# Fitting a minibinder to a helix of a Segatella transferase

A helix that is greasy at one end and positively charged at the other sets a binder two tasks: it must cover the nonpolar side chains while leaving the charged ones with partners or access to water. Such a helix lies at the N-terminus of our target, a bacterial transferase hexapeptide repeat protein from Segatella. All structures and binding outcomes here come from computation, and none has been measured.

Target sequence: MWLIEQFYKWKINRLCRQMYSTGKNIYLTVPFSVSAPELISIGDYSKILGGFTFIGTKGKLRIGDYTEISTDFTVVTDNHTPTVGIPYTFTGSLHINDKSQDIEVSDDCWIGTRVILLPGSKIGRGSVVGACSLVNKPFPPYAVIAGIPAKIIGVKFEKAQILAHEQAVYPPSKRLSMSDLDNLFNTYYHGMKVLGTASISDVDKRKYESKLQELGISPKKFIDE

Starting binder, a 63-residue minibinder with three helices: RRRRFLDNPADRRRYERLERRLMELMAEYDEMVDEDPDAMNSPEGQRLEREMERIMAQVERLN

The predicted pose of the binder on its target:
């Protein structure tokens, strides 16, 4: 094994050992800048590509299962509150009136390159965040999110397709109900553009089935309670 | 792909010294942080990280 590869593998393993929790078969790459890894949880089969930056002292980052995060992902869980009578150099360095809020990226999300999550961000399960987006608030499941600041610009699937997807991916106890889906669409997605598809070629289906077999994954147990 | 420093005995010896030093620093860092995880942010932890990066830069120049 080449010395550079050994060193990078060691760095990644060290980071994983220091995290609050890591799921099975996670994939992380260098570079990264993480000073407080004990604040980070990553679920099963999730991936974070190179350029990951975590900035926080108290706020936690939780990443769910089967989430794909592209390059240059930045997470900020703390804010330096401007305080009357005290210049920022001192409020910042002395942590005067600092605030923190946890950040969550749920299961089965895709986070595009150069996305920034600010304190209080929540990415609902099954969501897509477009490249270069800045998120500063919670978003519902199955949202397609983009912009600075980020807004909902679409939905991942049509309602019936979400129901089918939920049945394929989640155990019965975790699935969104038809009532939940009705509420989501009435509140957020009426008339919104649909990103995804139910169509799959035989070649791609075989690729997927082969991958599941390689990993020892049963289709009925993808995401646990 | 073949590494060119392996054809030059002086460069090979330098690479081997860098490799030994890097492995020592990695082990020292592991011991320190295993005992006290907060040590990764300490001045000593940061010095170890900088030294390992300096060694890697030298290794890169031998390629």
């Amino acid at each position: 094994m080449w010395l550079i590869e050994q060193f990078y593998k060691w760095k990644i393993n060290r980071l994983c050992r220091q995290m609050y929790s890591t799921g099975k078969n996670i994939y992380l790459t260098v570079p990264f800048s993480v000073s407080a890894p004990e604040l980070i949880s990553i679920g099963d089969y999730s991936k974070i590509l190179g350029g990951f930056t975590f900035i926080g002292t108290k706020g936690k980052l939780r990443i769910g299962d089967y989430t794909e995060i592209s390059t240059d992902f930045t997470v900020v869980t703390d804010n330096h509150t401007p305080t009357v009578g005290i210049p920022y150099t001192f409020t910042g360095s002395l942590h005067i009136n600092d605030k923190s809020q946890d950040i969550e990226v749920s299961d089965d999300c895709w986070i595009g390159t150069r996305v920034i999550l600010l304190p209080g961000s929540k990415i609902g399960r099954g969501s897509v965040v477009g490249a270069c987006s800045l998120v500063n608030k919670p978003f519902p499941p199955y949202a397609v999110i983009a912009g600075i600041p980020a807004k909902i610009i679409g939905v991942k699937f049509e309602k019936a397709q979400i129901l089918a997807h939920e049945q394929a991916v989640y155990p019965p106890s975790k699935r969104l109900s038809m009532s939940d889906l009705d509420n989501l669409f009435n509140t957020y997605y009426h008339g919104m553009k649909v990103l995804g598809t139910a169509s799959i070629s035989d070649v791609d289906k075989r690729k997927y089935e082969s991958k599941l077999q390689e990993l020892g994954i049963s289709p009925k147990k993808f995401i646990d309670e | 792909r073949r590494r060119r420093f392996l054809d030059n005995p002086a460069d090979r010896r330098r690479y081997e010294r860098l490799e030994r030093r890097l492995m020592e620093l990695m082990a020292e860092y592991d011991e320190m942080v295993d005992e006290d995880p907060d040590a990764m942010n300490s001045p000593e932890g940061q010095r170890l990280e900088r030294e390992m990066e300096r060694i890697m830069a030298q290794v890169e120049r031998l390629n």

The target presents L3, I4, F7 and W10, followed by K11, R14, R17 and Q18. Target residues are labelled as such below, and all others belong to the binder. Each step mutates the incumbent, the best design so far, and is compared with it.

## The aromatic patch and its arginine rim

Step 1 makes M52L in helix 3, and computed binding goes down sharply. Methionine rests against target F7 and W10, whereas leucine reaches only the tryptophan. Contacts shift elsewhere too: D30 and V33 let go of target R14, while E49 moves against it. The shorter, branched side chain may seat the helices differently. The starting design remains the incumbent.

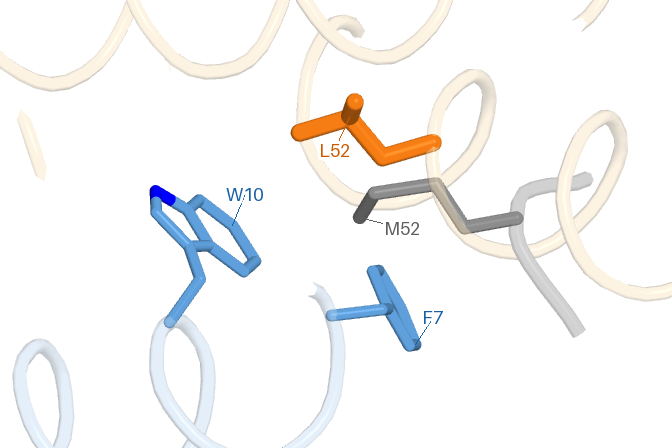
M52L beside target F7 and W10, with the old side chain in gray, the new one in orange and target residues in blue. Each close-up shows one of several predicted models, with close polar atoms joined by dashes; only those that persist from model to model count as bonds in the text.

Step 2 combines Y15F+Y29W+P37N, and predicted binding is improved. In helix 1, F15 adds target M1 to the tyrosine's contact with target L3, and W29 extends from target W10 and R14 to R17. In helix 2, a proline that grazed target Q18 becomes an asparagine that hydrogen-bonds to target R17, including its backbone. M23 also settles onto target W2, L3 and Q6, while D30 loses its hydrogen bond and salt bridge. Broader coverage plausibly outweighs that loss, though this step cannot apportion credit. All three mutations are carried forward.

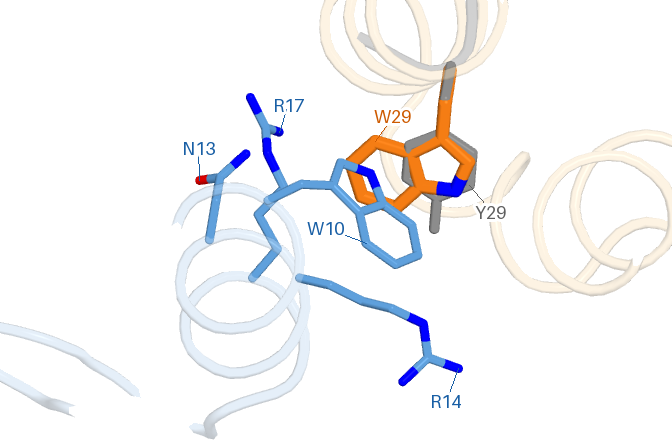
Y29W among target W10, N13, R14 and R17, with the old binder laid onto the new pose.

Step 3 tries N37D, and the modelled interaction gets weaker. Aspartate forms a salt bridge with target R17 but gives up asparagine's hydrogen bond to the backbone. An amide can donate to a backbone carbonyl and a carboxylate cannot, which may matter more here than charge pairing. N37 stays.

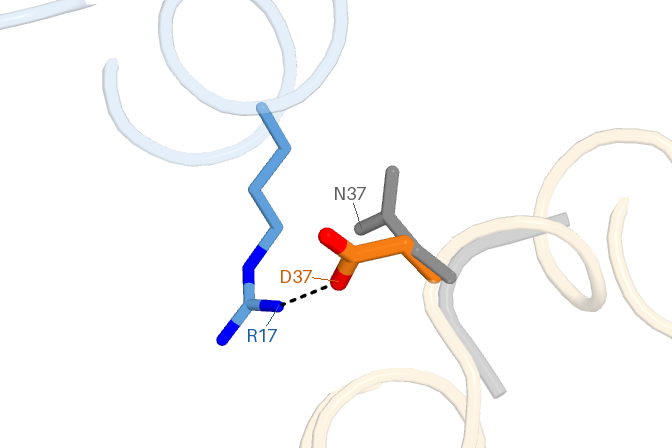
N37D next to target R17.

## The helical contact face

Step 4 introduces M23I+V33F+M40E, and predicted affinity is much lower. In the incumbent, M23 covers target W2, L3 and Q6, V33 lies against target R17, and M40 meets target R17 and Q18. The variant has no reliably modelled complex, so its contacts cannot be read. Branching at 23, bulk at 33 or charge at 40 could each be responsible, and none is kept.

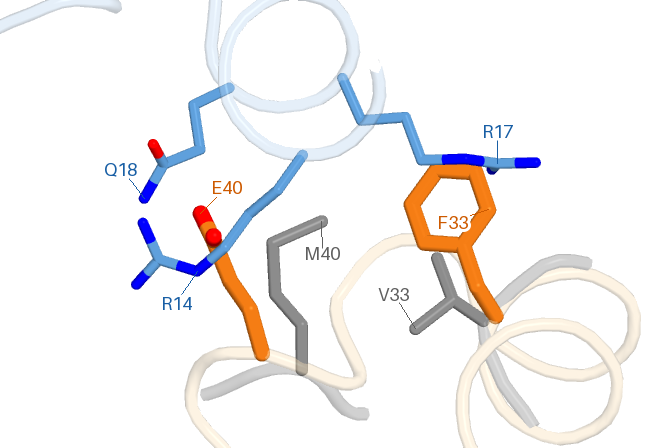
M40E and V33F near target R14, R17 and Q18, with the variant laid onto the earlier design's pose.

Step 5, D30P in helix 1, is predicted to be very harmful. D30 only brushes target W10 and N13, yet with proline the binder has no convincing placement. Proline lacks the backbone NH that a helix needs, so distortion of the helix is a likelier cause than the loss of those faint contacts. D30 is retained.

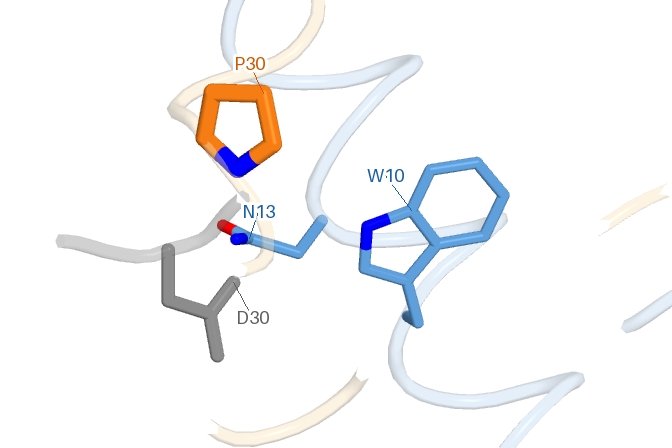
D30P near target W10 and N13, with the variant laid onto the earlier design's pose.

With L22K+N37A+M52W in step 6, computed binding falls steeply, and the arrangement of the complex again becomes uncertain. The mutations put a charge where L22 covers target L3 and F7, remove the amide that bonds to target R17, and place a large ring where M52 meets target W10. Any of these could disturb the fit. The incumbent stands.

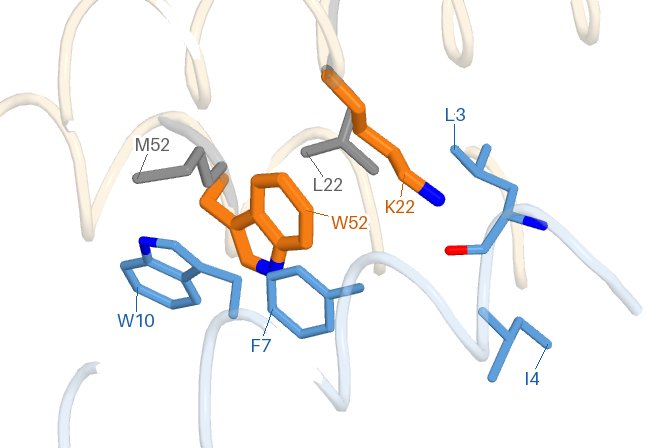
M52W and L22K near target L3, I4, F7 and W10, with the variant laid onto the earlier design's pose.

## Helix 2 and the polar end of the site

Step 7 tests N37A alone, and predicted binding is reduced, though less than with the triple mutation. Alanine makes no lasting contact in place of the hydrogen bonds to target R17, and M23 slips off target Q6. Both aspartate and alanine fall short of asparagine, which suggests that the amide itself is useful. It stays.

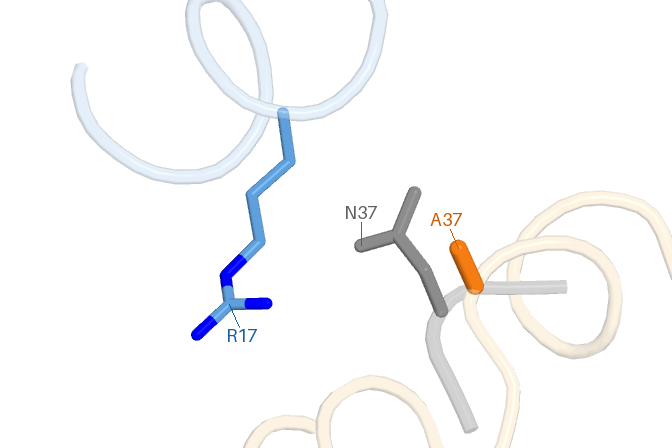
N37A next to target R17.

In step 8, N41Y makes the modelled interaction stronger. N41 has no consistent partner in the incumbent, while the longer tyrosine just reaches target Q18. The extra reach may help, although so light a touch hardly explains the gain. Y41 joins the incumbent.

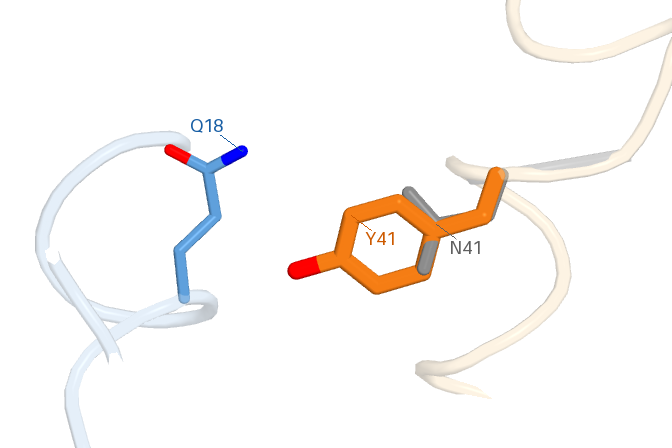
N41Y beside target Q18.

Step 9 follows with Y41S, and computed binding goes down a long way. Serine keeps a hydroxyl but loses the touch on target Q18. Together with the asparagine result, this points to a preference for length or ring surface, though the contacts do not account for the size of the drop. Tyrosine is kept.

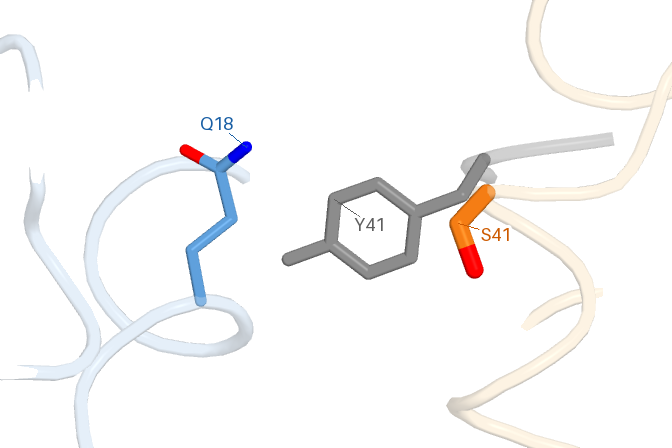
Y41S beside target Q18.

## Side chains facing the middle of the target helix

Step 10 repeats D30P, now in the presence of Y41, and predicted affinity is again much lower. The aspartate's marginal contacts with target W10 and N13 give way to a complex that cannot be placed with confidence. The change in helix 2 evidently does not offset a proline in helix 1, and D30 remains.

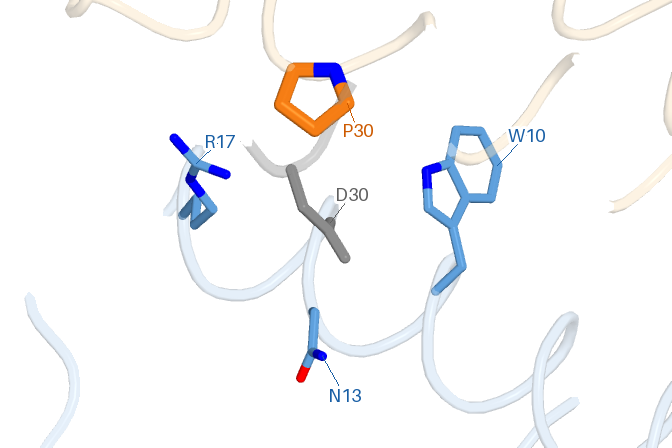
D30P near target W10, N13 and R17.

Step 11 makes D34E, further along helix 1, and predicted binding is essentially unchanged. Both acids form a salt bridge with target R17, and in the variant the backbone of V33 also hydrogen-bonds to that arginine. Its flexible side chain can presumably accommodate either length. With no clear gain, the incumbent keeps D34.

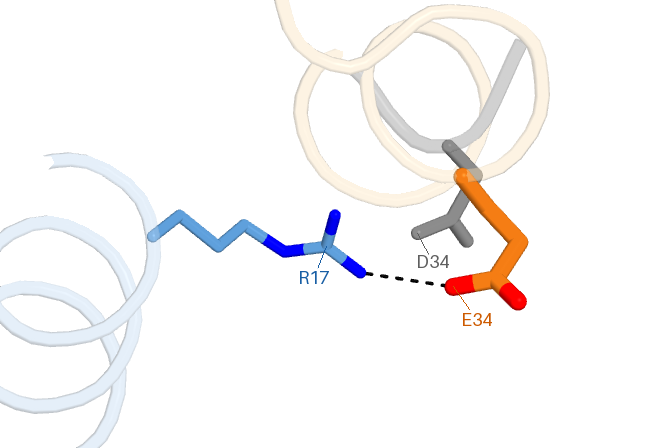
D34E next to target R17.

Step 12 brings D34Y+E53H+V59I, and the modelled interaction gets much weaker. Tyrosine replaces the salt bridge to target R17 with a glancing contact. In helix 3, I59 sits more loosely on target L3 than valine does, while H53 lies against target F7 and W10, where glutamate only skimmed the former. M23 also leaves target Q6. The losses seem to outweigh the new ring contact, but cannot be separated, and the set is discarded.

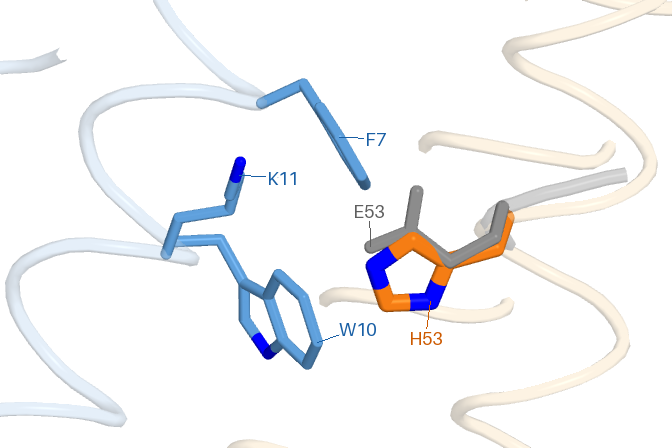
E53H near target F7, W10 and K11.

## Around the target's central tryptophan

For M26I+E53Y+N63S in step 13, predicted affinity is higher. I26 in helix 1 keeps only target W10 of the Q6, F7 and W10 that methionine covered. Y53 settles against target F7 and W10, and the terminal S63 gives up a faint contact with target I4. Meanwhile Y41 gains a hydrogen bond to target Q18, and M23 leaves target L3. An aromatic ring against an aromatic patch is an appealing explanation, but no variant isolates it. All three mutations are adopted.

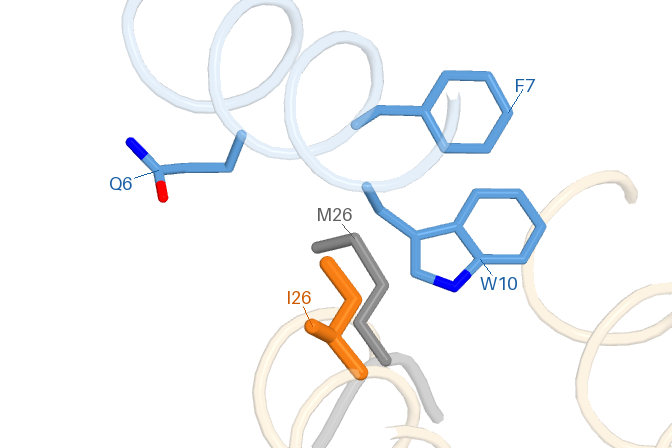
M26I beside target Q6, F7 and W10.

Step 14, W29L, is predicted to be strongly harmful. Tryptophan spans target W10, R14 and R17, whereas leucine scarcely reaches the first of them. Y41 loses its hydrogen bond, and new contacts from M40 and M52 do not compensate. A broad, flat ring probably suits this position because it can lie against aromatic and arginine side chains alike. W29 stays.

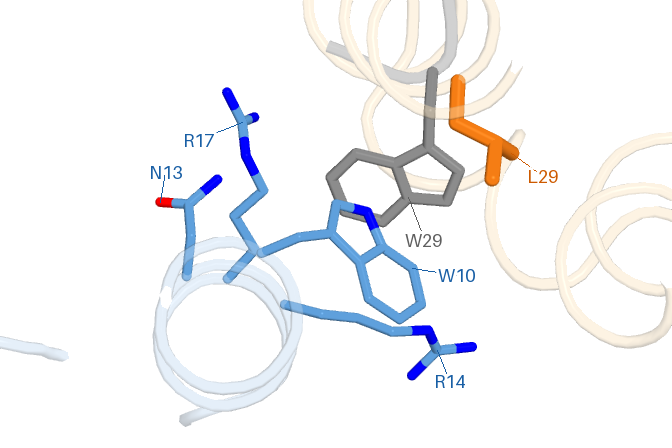
W29L among target W10, N13, R14 and R17.

Step 15 applies F15Q+N37D+E49D, and predicted binding is greatly reduced. Glutamine loses the nonpolar contacts of F15 with target M1 and L3, and D37 again trades the backbone hydrogen bond for a salt bridge with target R17. In helix 3, D49 still touches target W10 and pairs with target R14, but no longer lies along that arginine. The Y41 hydrogen bond also disappears. N37D was unfavorable alone in step 3 and probably contributes, while the other shares are unknown. None is kept.

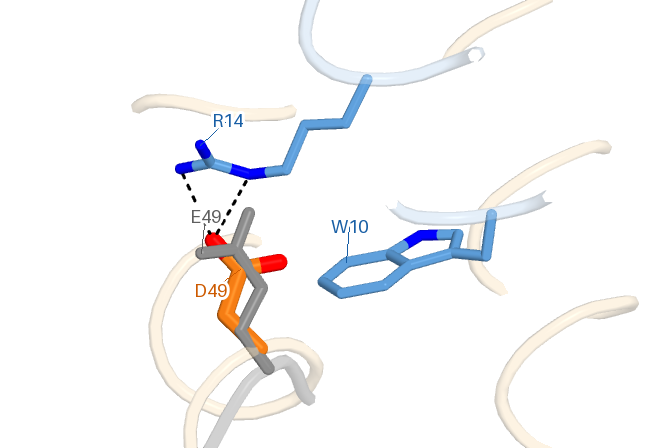
E49D near target W10 and R14.

## The N-terminal end of the site

Step 16 makes R3P+E19A+A39L, a combination predicted to be harmless. Proline in the binder's opening loop drops the arginine's contact with target M1. A19 in helix 1 keeps target L3 but loses target W2, and position 39 in helix 2 has no regular contact either way. These peripheral contacts appear dispensable, but without a gain the incumbent is unchanged.

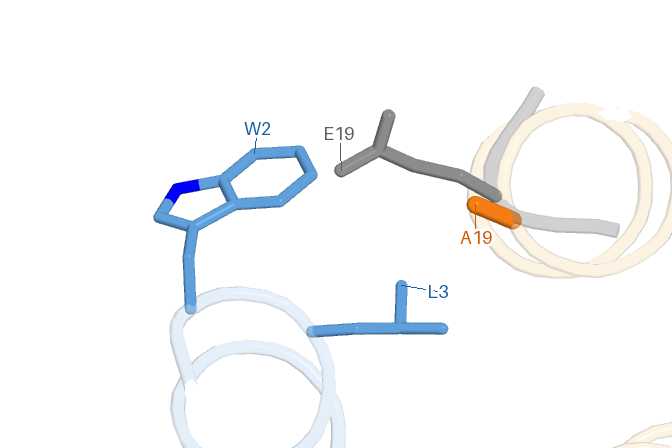
E19A beside target W2 and L3.

Step 17 tries M23G+D34G+M52D, and computed binding goes down heavily, leaving no trustworthy picture of the complex. The glycines remove the side chains that meet target W2 and Q6 and pair with target R17, and they may also loosen helix 1. Aspartate puts a charge where methionine covers target W10. The cause cannot be narrowed down, and the set is dropped.

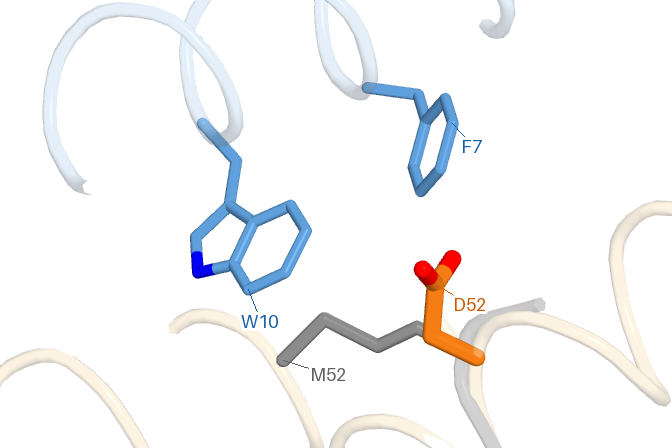
M52D near target F7 and W10, with the variant laid onto the earlier design's pose.

With R3P+R14K+L22F in step 18, predicted binding is about the same. P3 only grazes target M1, and the binder's position 14 has no stable contact as arginine or lysine. F22 covers target L3 and F7 just as leucine does, while I26 picks up target Q6 and M56 picks up target L3. Position 22 seems to accept either nonpolar side chain. The incumbent is retained.

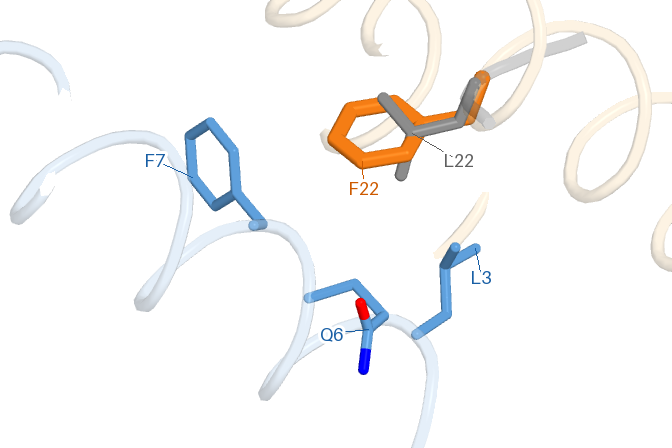
L22F beside target L3, Q6 and F7.

## What this target wants from a binder

The best design is the incumbent from step 13, carrying Y15F+M26I+Y29W+P37N+N41Y+E53Y+N63S. Its predicted binding is far stronger than that of the start, and its interface is modelled with confidence.

Best design: RRRRFLDNPADRRRFERLERRLMELIAEWDEMVDEDNDAMYSPEGQRLEREMYRIMAQVERLS

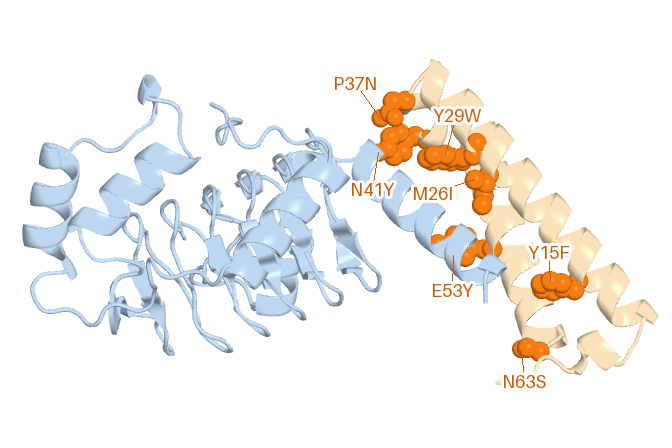
The whole final complex, with the target in pale blue, the binder in pale orange and side chains that differ from the start as orange spheres.

The predictions favor a continuous, largely nonpolar cover over the target's first ten residues. F15, L22, M23, M56 and V59 supply it around target M1, W2, L3, I4 and F7, while I26, M52 and Y53 surround target W10. Most of these assignments rest on contacts and grouped mutations, although methionine was directly preferred to leucine at 52 in the starting design.

At the polar end, single mutations favor a broad aromatic side chain at 29, a hydrogen-bond-donating amide at 37 and a long tyrosine at 41 reaching toward target Q18. Either acid serves at 34 opposite target R17. E49 pairs with target R14, and V33 and M40 lie against target R17.

The predictions argue against proline at 30, against shrinking W29 or Y41, and against exchanging N37 for an acid merely to gain a salt bridge. With less certainty, because these mutations came in groups, they also discourage glycine in helix 1 and charged or polar replacements at 15, 22 and 52.